Engineer: The target is the archaeal large ribosomal subunit protein eL31, with this sequence: MERVYTVPLGRAWNAQGYRRSEKAMTLLKEFTKRHMKPTEIVIDTAVNEAIWARGIYKPPRKIRVKMTRDGEGVVTVTMAEGEG

The starting nanobody is: EVQLVESGGGVVQPGGSLRLSCAASGFPFSINTMYWYRQAAGIERELIASISSGGSTLYVDSVKGRFTISRDNSENTMYLQMNSLRAEDTGLYYCTALELISAIGGPLRYKEYWGQGTLVTVSS

Computed backbone of the complex, before any changes:
């Protein structure tokens, strides 16, 4: 199963500044748990790099990802191909 | 073997309080983010709160100001203090964790664990 999401990360900016990128990762993981019901989550290196690209203080306010769940419930989160 | 065991659920009247506990074992509790979910009848499970290894908390709007998540890394235990309980808070409350199991030189891999749940009933 494959779905494309724009994951809102703006609530991360409510955290203390030094914790914002960590909070953004938590929001991405929570979104993935809620929407894909995984047994395991694999966050591709490119997605992790996009969230941390500007350091611990400045995560993106949203991120467009593709989530692919296999027959065992493993969900892989990759950067979405092509933006419209 | 990873175990998450919830306790502290029960029946309370509206306006009451409960404190839930989640005892964790079998994984490095102190370095992983912990979560509380709840599930009311006929509804999908919903995240209600999370707490990072560093103590940073997240709450959904429906519980903000009423619920407080905390952790005690020396006891490998997470807590949820629930105040001002309402009928809509009735449901099965789950402790969950995402354990980071691989990060070196590649994608970040997280394994999800769930407890069995503890029932909270708010009724007059």
């Amino acid at each position: 199963m494959e779905r494309v999401y724009t994951v809102p990360l703006g609530r991360a900016w409510n955290a203390q500044g030094y914790r914002r990128s960590e909070k953004a990762m938590t929001l991405l993981k929570e979104f993935t748990k809620r929407h894909m019901k995984p047994t395991e989550i694999v966050i591709d290196t490119a997605v992790n790099e996009a969230i941390w690209a500007r350091g611990i203080y400045k995560p993106p306010r949203k991120i467009r990802v593709k989530m692919t769940r296999d027959g065992e419930g493993v969900v892989t989160v990759t950067m979405a191909e092509g933006e419209g | 073997e990873v175990q998450l065991v919830e306790s502290g659920g029960g029946v309370v009247q509206p306006g009451g309080s409960l404190r839930l506990s989640c005892a964790a074992s079998g994984f490095p509790f102190s370095i992983n983010t912990m979560y509380w979910y709840r599930q009311a009848a006929g509804i999908e499970r919903e995240l209600i709160a999370s707490i990072s290894s560093g103590g940073s908390t997240l709450y959904v709007d429906s519980v903000k100001g009423r619920f407080t998540i905390s952790r005690d890394n020396s006891e490998n235990t997470m807590y949820l203090q629930m105040n001002s309980l309402r009928a809509e808070d009735t449901g099965l409350y789950y402790c969950t964790a995402l354990e980071l199991i691989s990060a070196i030189g590649g994608p970040l891999r997280y394994k999800e664990y769930w407890g069995q749940g503890t029932l909270v009933t708010v009724s007059s």

Analyst: All structures and binding outcomes here are computed predictions, not laboratory measurements.

Engineer: Numbering each chain sequentially, what does L98Y in the binder's CDR3 do?

Analyst: It is predicted to be harmful. Leu98 rests against the target's Lys29, Lys33 and Ile41, and with tyrosine the binder has no reliable placement. The rigid ring may fit poorly among those side chains, so leucine stays.

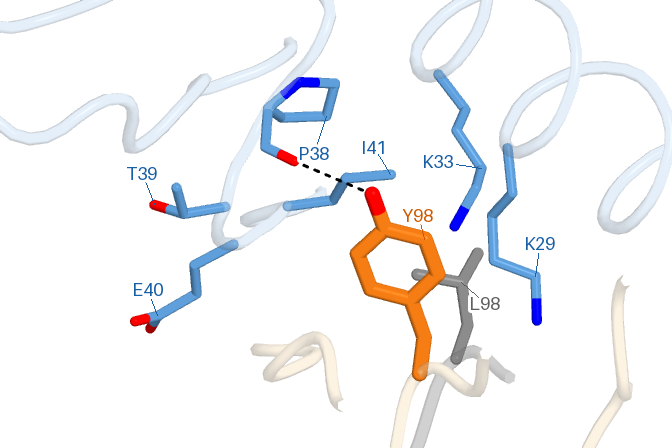
L98Y, with the old side chain gray, the new one orange, and target residues including Lys29, Lys33 and Ile41 blue. Only one of the repeated predictions is pictured each time, with dashes for its possible hydrogen bonds; some don't hold up in repeat predictions, and the text doesn't count them.

Engineer: What about L58Y+I101L, in CDR2 and CDR3?

Analyst: Predicted affinity falls. Leu58 lies against the target's Lys23 and Leu27, while Ile101 only grazes its Glu40. The candidate's pose is too uncertain to read new contacts from. Extra bulk at 58 could be the trouble, but neither change is isolated, and both are dropped.

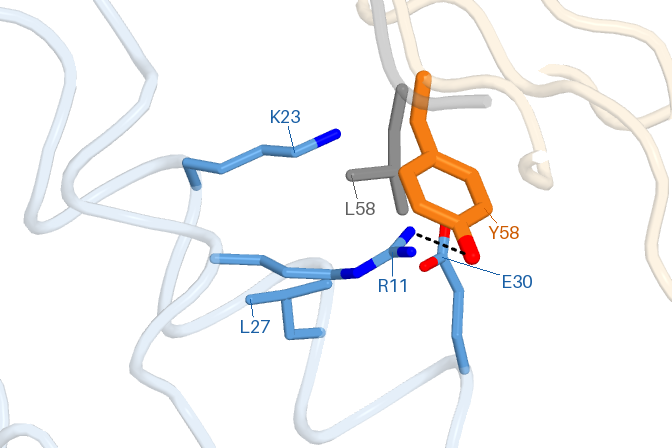
L58Y beside target residues Arg11, Lys23, Leu27 and Glu30.

Engineer: And L58F+G106A, in the same two loops?

Analyst: This candidate is also expected to be a weaker binder and is set aside. It replaces the same leucine, plus a glycine that brushes the target's Thr45, and no dependable pose emerges. A ring may be awkward at 58, or alanine may restrict a backbone turn that glycine allows.

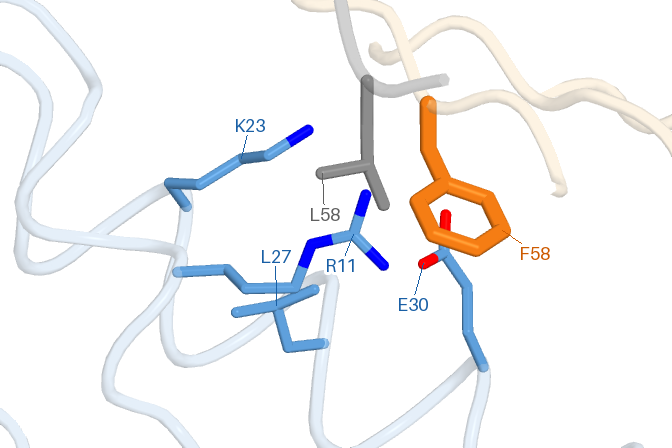
L58F beside target residues Arg11, Lys23, Leu27 and Glu30.

Engineer: How does L58I fare alone?

Analyst: It is predicted to be harmless. Ile58 keeps the packing against the target's Lys23 and Leu27 and adds Thr26. Elsewhere, binder residues Thr33 and Ser52 gain hydrogen bonds to the target's Lys29 and Glu22, respectively. A similarly sized aliphatic residue seems acceptable, but the added contacts bring no clear benefit, so the parent sequence stands.

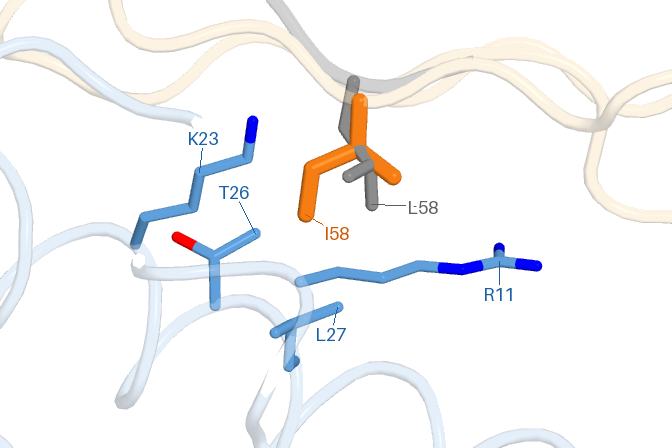
L58I with target residues Arg11, Lys23, Thr26 and Leu27.

Engineer: What happens with P107R in CDR3?

Analyst: Predicted affinity rises sharply. Proline simply sits against the target's Val42. Arginine keeps that contact, forms a salt bridge with the target's Asp44 and makes a backbone hydrogen bond to its Thr45.

The surrounding loop engages too: binder residues Gly105 and Gly106 gain backbone hydrogen bonds to the target's Thr45 and Asn48, respectively, and Lys111 settles against the target's Glu40. The gain probably reflects both charge pairing and a backbone freed from proline's ring. This candidate becomes the parent sequence.

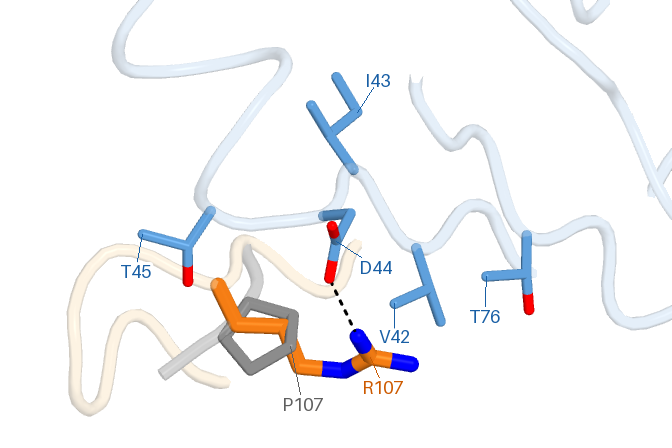
P107R with target residues including Val42, Asp44 and Thr45.

Engineer: Staying in CDR3, what does L98W+K111N do?

Analyst: It is predicted to destabilize the complex severely, and is dropped. Leu98, nestled among the target's Lys29, Lys33 and Ile41, becomes much larger, while Lys111 loses its length and charge beside the target's Glu40. No trustworthy pose results. Crowding at 98 would agree with the tyrosine result, though either change could contribute.

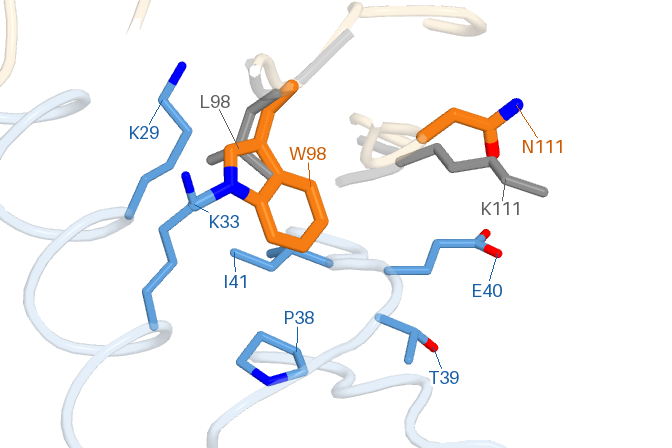
L98W+K111N with target residues including Lys29, Lys33, Glu40 and Ile41.

Engineer: And T57S in CDR2?

Analyst: Predicted affinity holds steady. Both residues hydrogen-bond to the target's Lys23 through the backbone, which probably explains why losing a methyl group matters little. The parent sequence keeps Thr57.

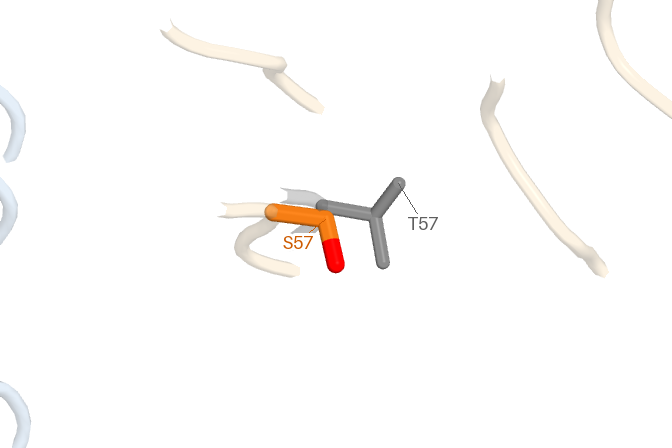
T57S, with no target residue near enough to be drawn.

Engineer: What comes of R109N+Y110T in CDR3?

Analyst: The modelled interaction gets much weaker. In the parent sequence, Arg109 forms a salt bridge with the target's Glu40 and leans on its Val42. Tyr110 lies against the target's Lys29 and Ile43 and pairs backbone to backbone with its Ile41. The candidate cannot be placed with confidence. Shortening both side chains plausibly undermines the hold on this target strand, and neither change is kept.

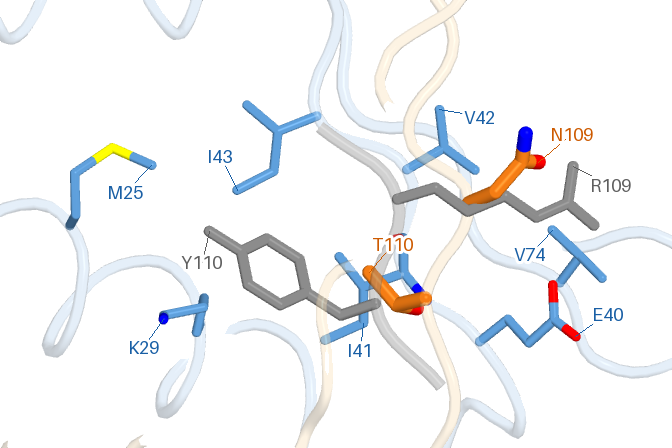
R109N+Y110T laid onto the parent sequence's pose, with target residues including Lys29, Glu40, Ile41, Val42 and Ile43.

Engineer: How about L98E?

Analyst: The change is predicted to be harmless, with no clear gain. Glutamate still lies along the target's Lys29 and forms salt bridges with it and Lys33, but gives up leucine's packing against Lys33 and Ile41. Charge pairing seems to compensate for lost nonpolar contact, in a side chain slimmer than the aromatics. Leu98 stays.

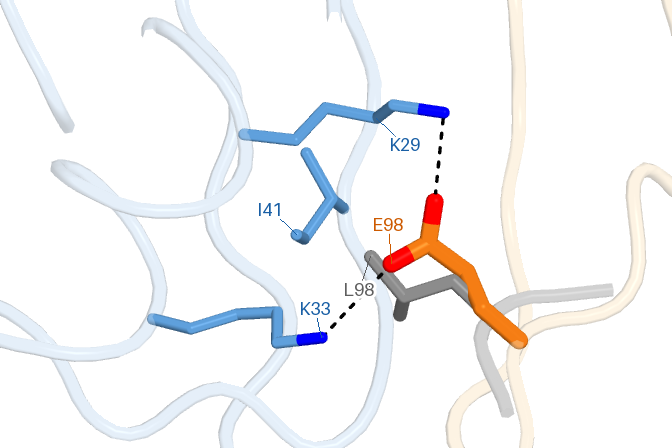
L98E with target residues Lys29, Lys33 and Ile41.

Engineer: What does R109N do by itself?

Analyst: Predicted affinity falls. Asparagine still touches the target's Val42, but the salt bridge to its Glu40 is gone, and new packing between binder Ser56 and target Lys23 does not make up for it. That suggests the charge matters, and arginine is retained.

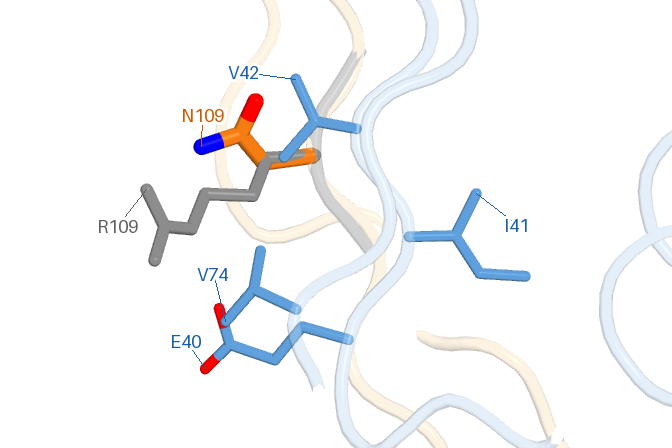
R109N with target residues Glu40, Ile41, Val42 and Val74.

Engineer: And Y110D next door?

Analyst: It is predicted to be harmful, so Tyr110 remains. Aspartate preserves the backbone bond to the target's Ile41 and the contact with its Lys29, even adding a salt bridge to that lysine. However, it no longer reaches the target's Ile43. Although binder Leu108 now meets the target's Met25 and Ile43, a small charged group appears to be a poor substitute for the ring.

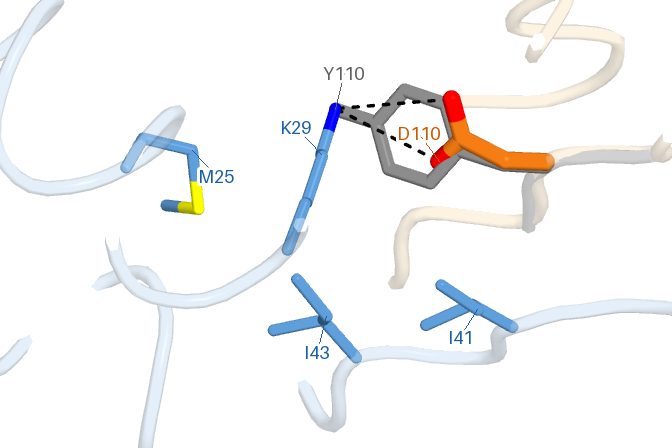
Y110D with target residues Met25, Lys29, Ile41 and Ile43.

Engineer: What about L58I+Y110I?

Analyst: The modelled interaction gets weaker, and the pair is dropped. Position 58 only skims the target here with either residue. Ile110 keeps the backbone bond and lies against the target's Lys29, Ile41 and Ile43, so the contacts do not explain the decline. Since L58I is neutral in the starting design, suspicion falls on losing the ring at 110, without proof.

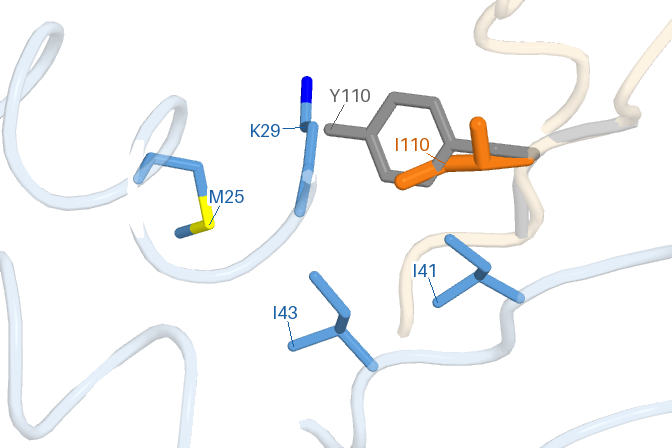
Y110I with target residues Met25, Lys29, Ile41 and Ile43.

Engineer: How does G105D in CDR3 fare?

Analyst: The candidate is expected to bind about as well as the parent sequence. The backbone hydrogen bond to the target's Thr45 survives, and the new carboxylate finds no partner, so it probably adds little. Gly105 stays.

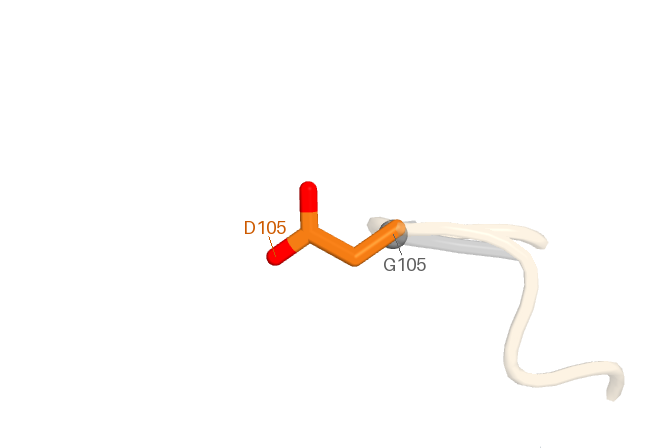
G105D, with no target residue near enough to be drawn.

Engineer: Over in CDR1, what does T33D do?

Analyst: It is predicted to stabilize the complex. The binder's Thr33 has no consistent target contact in the parent sequence, whereas aspartate forms a salt bridge with Lys29 on a target helix. Binder Lys64 also ends up near the like-charged target Arg11, but the new pairing apparently outweighs any repulsion. T33D joins P107R in the parent sequence.

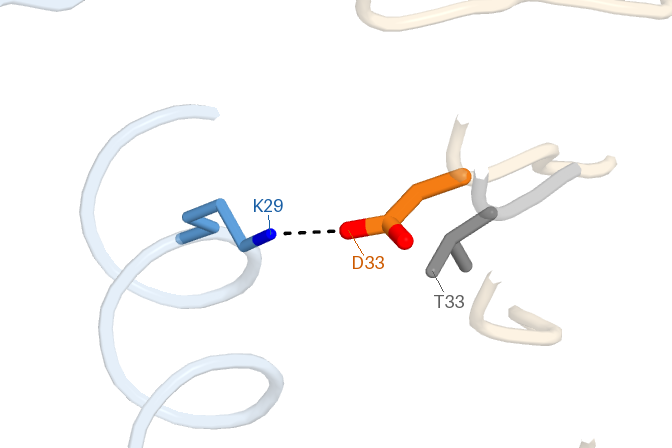
T33D with target residue Lys29.

Engineer: What follows from Y110F+E112D in CDR3?

Analyst: Together they are predicted to be harmless. Phe110 retains tyrosine's contacts with the target's Lys29, Ile41 and Ile43, suggesting that the ring matters more than the hydroxyl. Asp112 keeps the salt bridge to the target's Lys33 and the backbone bond to its Thr39, but loses the packing against Thr39. Some other contacts go, including binder Tyr37's hydrogen bond to Lys33, while Leu108 picks up the target's Met25. With no net gain, neither change is carried forward.

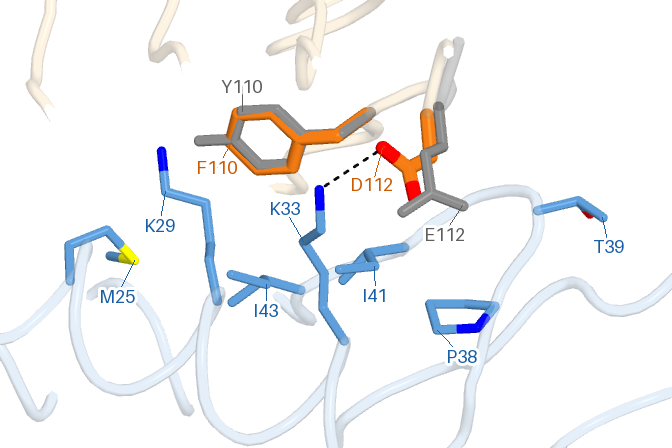
Y110F+E112D with target residues including Lys29, Lys33, Thr39, Ile41 and Ile43.

Engineer: And R109Y?

Analyst: This is expected to be a weaker binder. Tyrosine covers the target's Val42 but cannot form arginine's salt bridge with Glu40. A large neutral residue thus falls short, as a small one does, which points to charge more than size. Arg109 stays.

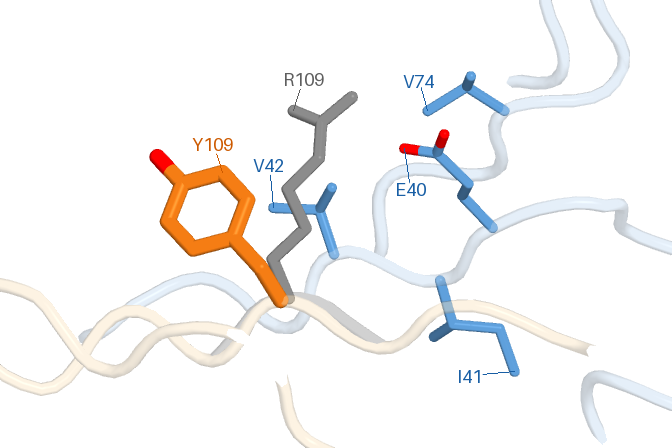
R109Y with target residues Glu40, Ile41, Val42 and Val74.

Engineer: What about Y35A in CDR1?

Analyst: Predicted affinity is essentially unchanged. Tyr35 rests on the target's Lys33, while alanine only grazes its Glu30. Binder Tyr37 switches its hydrogen bond from Lys33 to Glu30, and binder Glu112 gains packing against Lys33. These shifts may offset the missing ring and the contacts that CDR2 loses with the target's Glu22 and Thr26. The parent sequence keeps Tyr35.

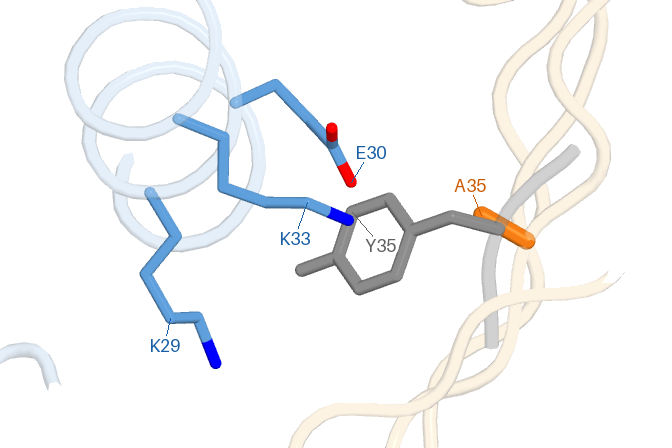
Y35A with target residues Lys29, Glu30 and Lys33.

Engineer: How does S56I+K111R, in CDR2 and CDR3, fare?

Analyst: The pair is predicted to be helpful. Ser56 hardly reaches the target's Arg19, Glu22 and Lys23, whereas isoleucine lies against them, probably using their nonpolar stems. Arg111 keeps lysine's packing against the target's Glu40 and adds a salt bridge to it.

Binder Thr57 and Leu58 lose their contacts with Lys23, and binder Lys64 is no longer close to the target's Arg11. Either change or both could supply the gain, and both are carried forward.

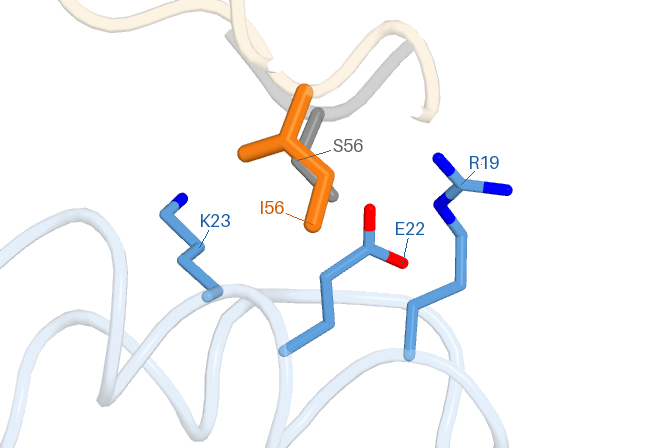
S56I with target residues Arg19, Glu22 and Lys23.

Engineer: Which candidate is best overall?

Analyst: The one carrying T33D+S56I+P107R+K111R, which has a confidently modelled interface and is expected to be a much stronger binder than the start: EVQLVESGGGVVQPGGSLRLSCAASGFPFSINDMYWYRQAAGIERELIASISSGGITLYVDSVKGRFTISRDNSENTMYLQMNSLRAEDTGLYYCTALELISAIGGRLRYREYWGQGTLVTVSS

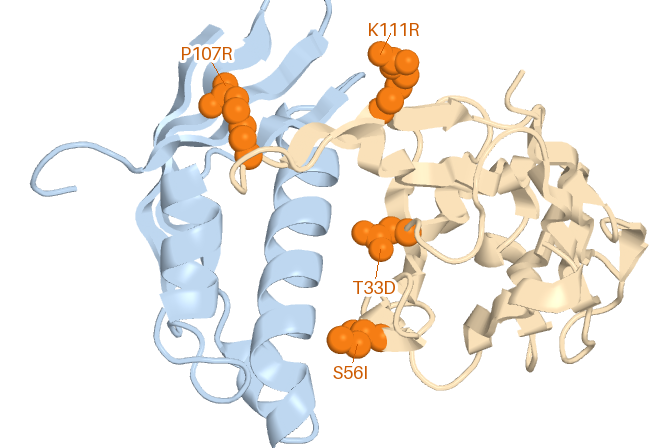
The whole final complex, with the target pale blue, the binder pale orange and the side chains of T33D+S56I+P107R+K111R as orange spheres.

Engineer: So what does this target want from a binder?

Analyst: The predictions favor a CDR3 that runs along the target from Thr39 to Ile43, pairing backbones through binder positions 108, 110 and 112. Its side chains do best with arginine at 107 facing the target's Asp44, arginine at 109 facing its Glu40, and an aromatic ring at 110 over its Lys29, Ile41 and Ile43.

The target's helical Lys29 and Lys33 suit acidic partners at binder positions 33 and 112, with leucine or glutamate at 98. Isoleucine at 56 and arginine at 111 are favored as a pair, and either leucine or isoleucine serves at 58. Binder positions 35, 57 and 105 each tolerate the one substitution tried.

The predictions argue against proline at 107, aromatic bulk at 98, a neutral residue at 109 and removing the ring at 110. Aromatics at 58 also look unfavorable, though they appear only alongside other changes.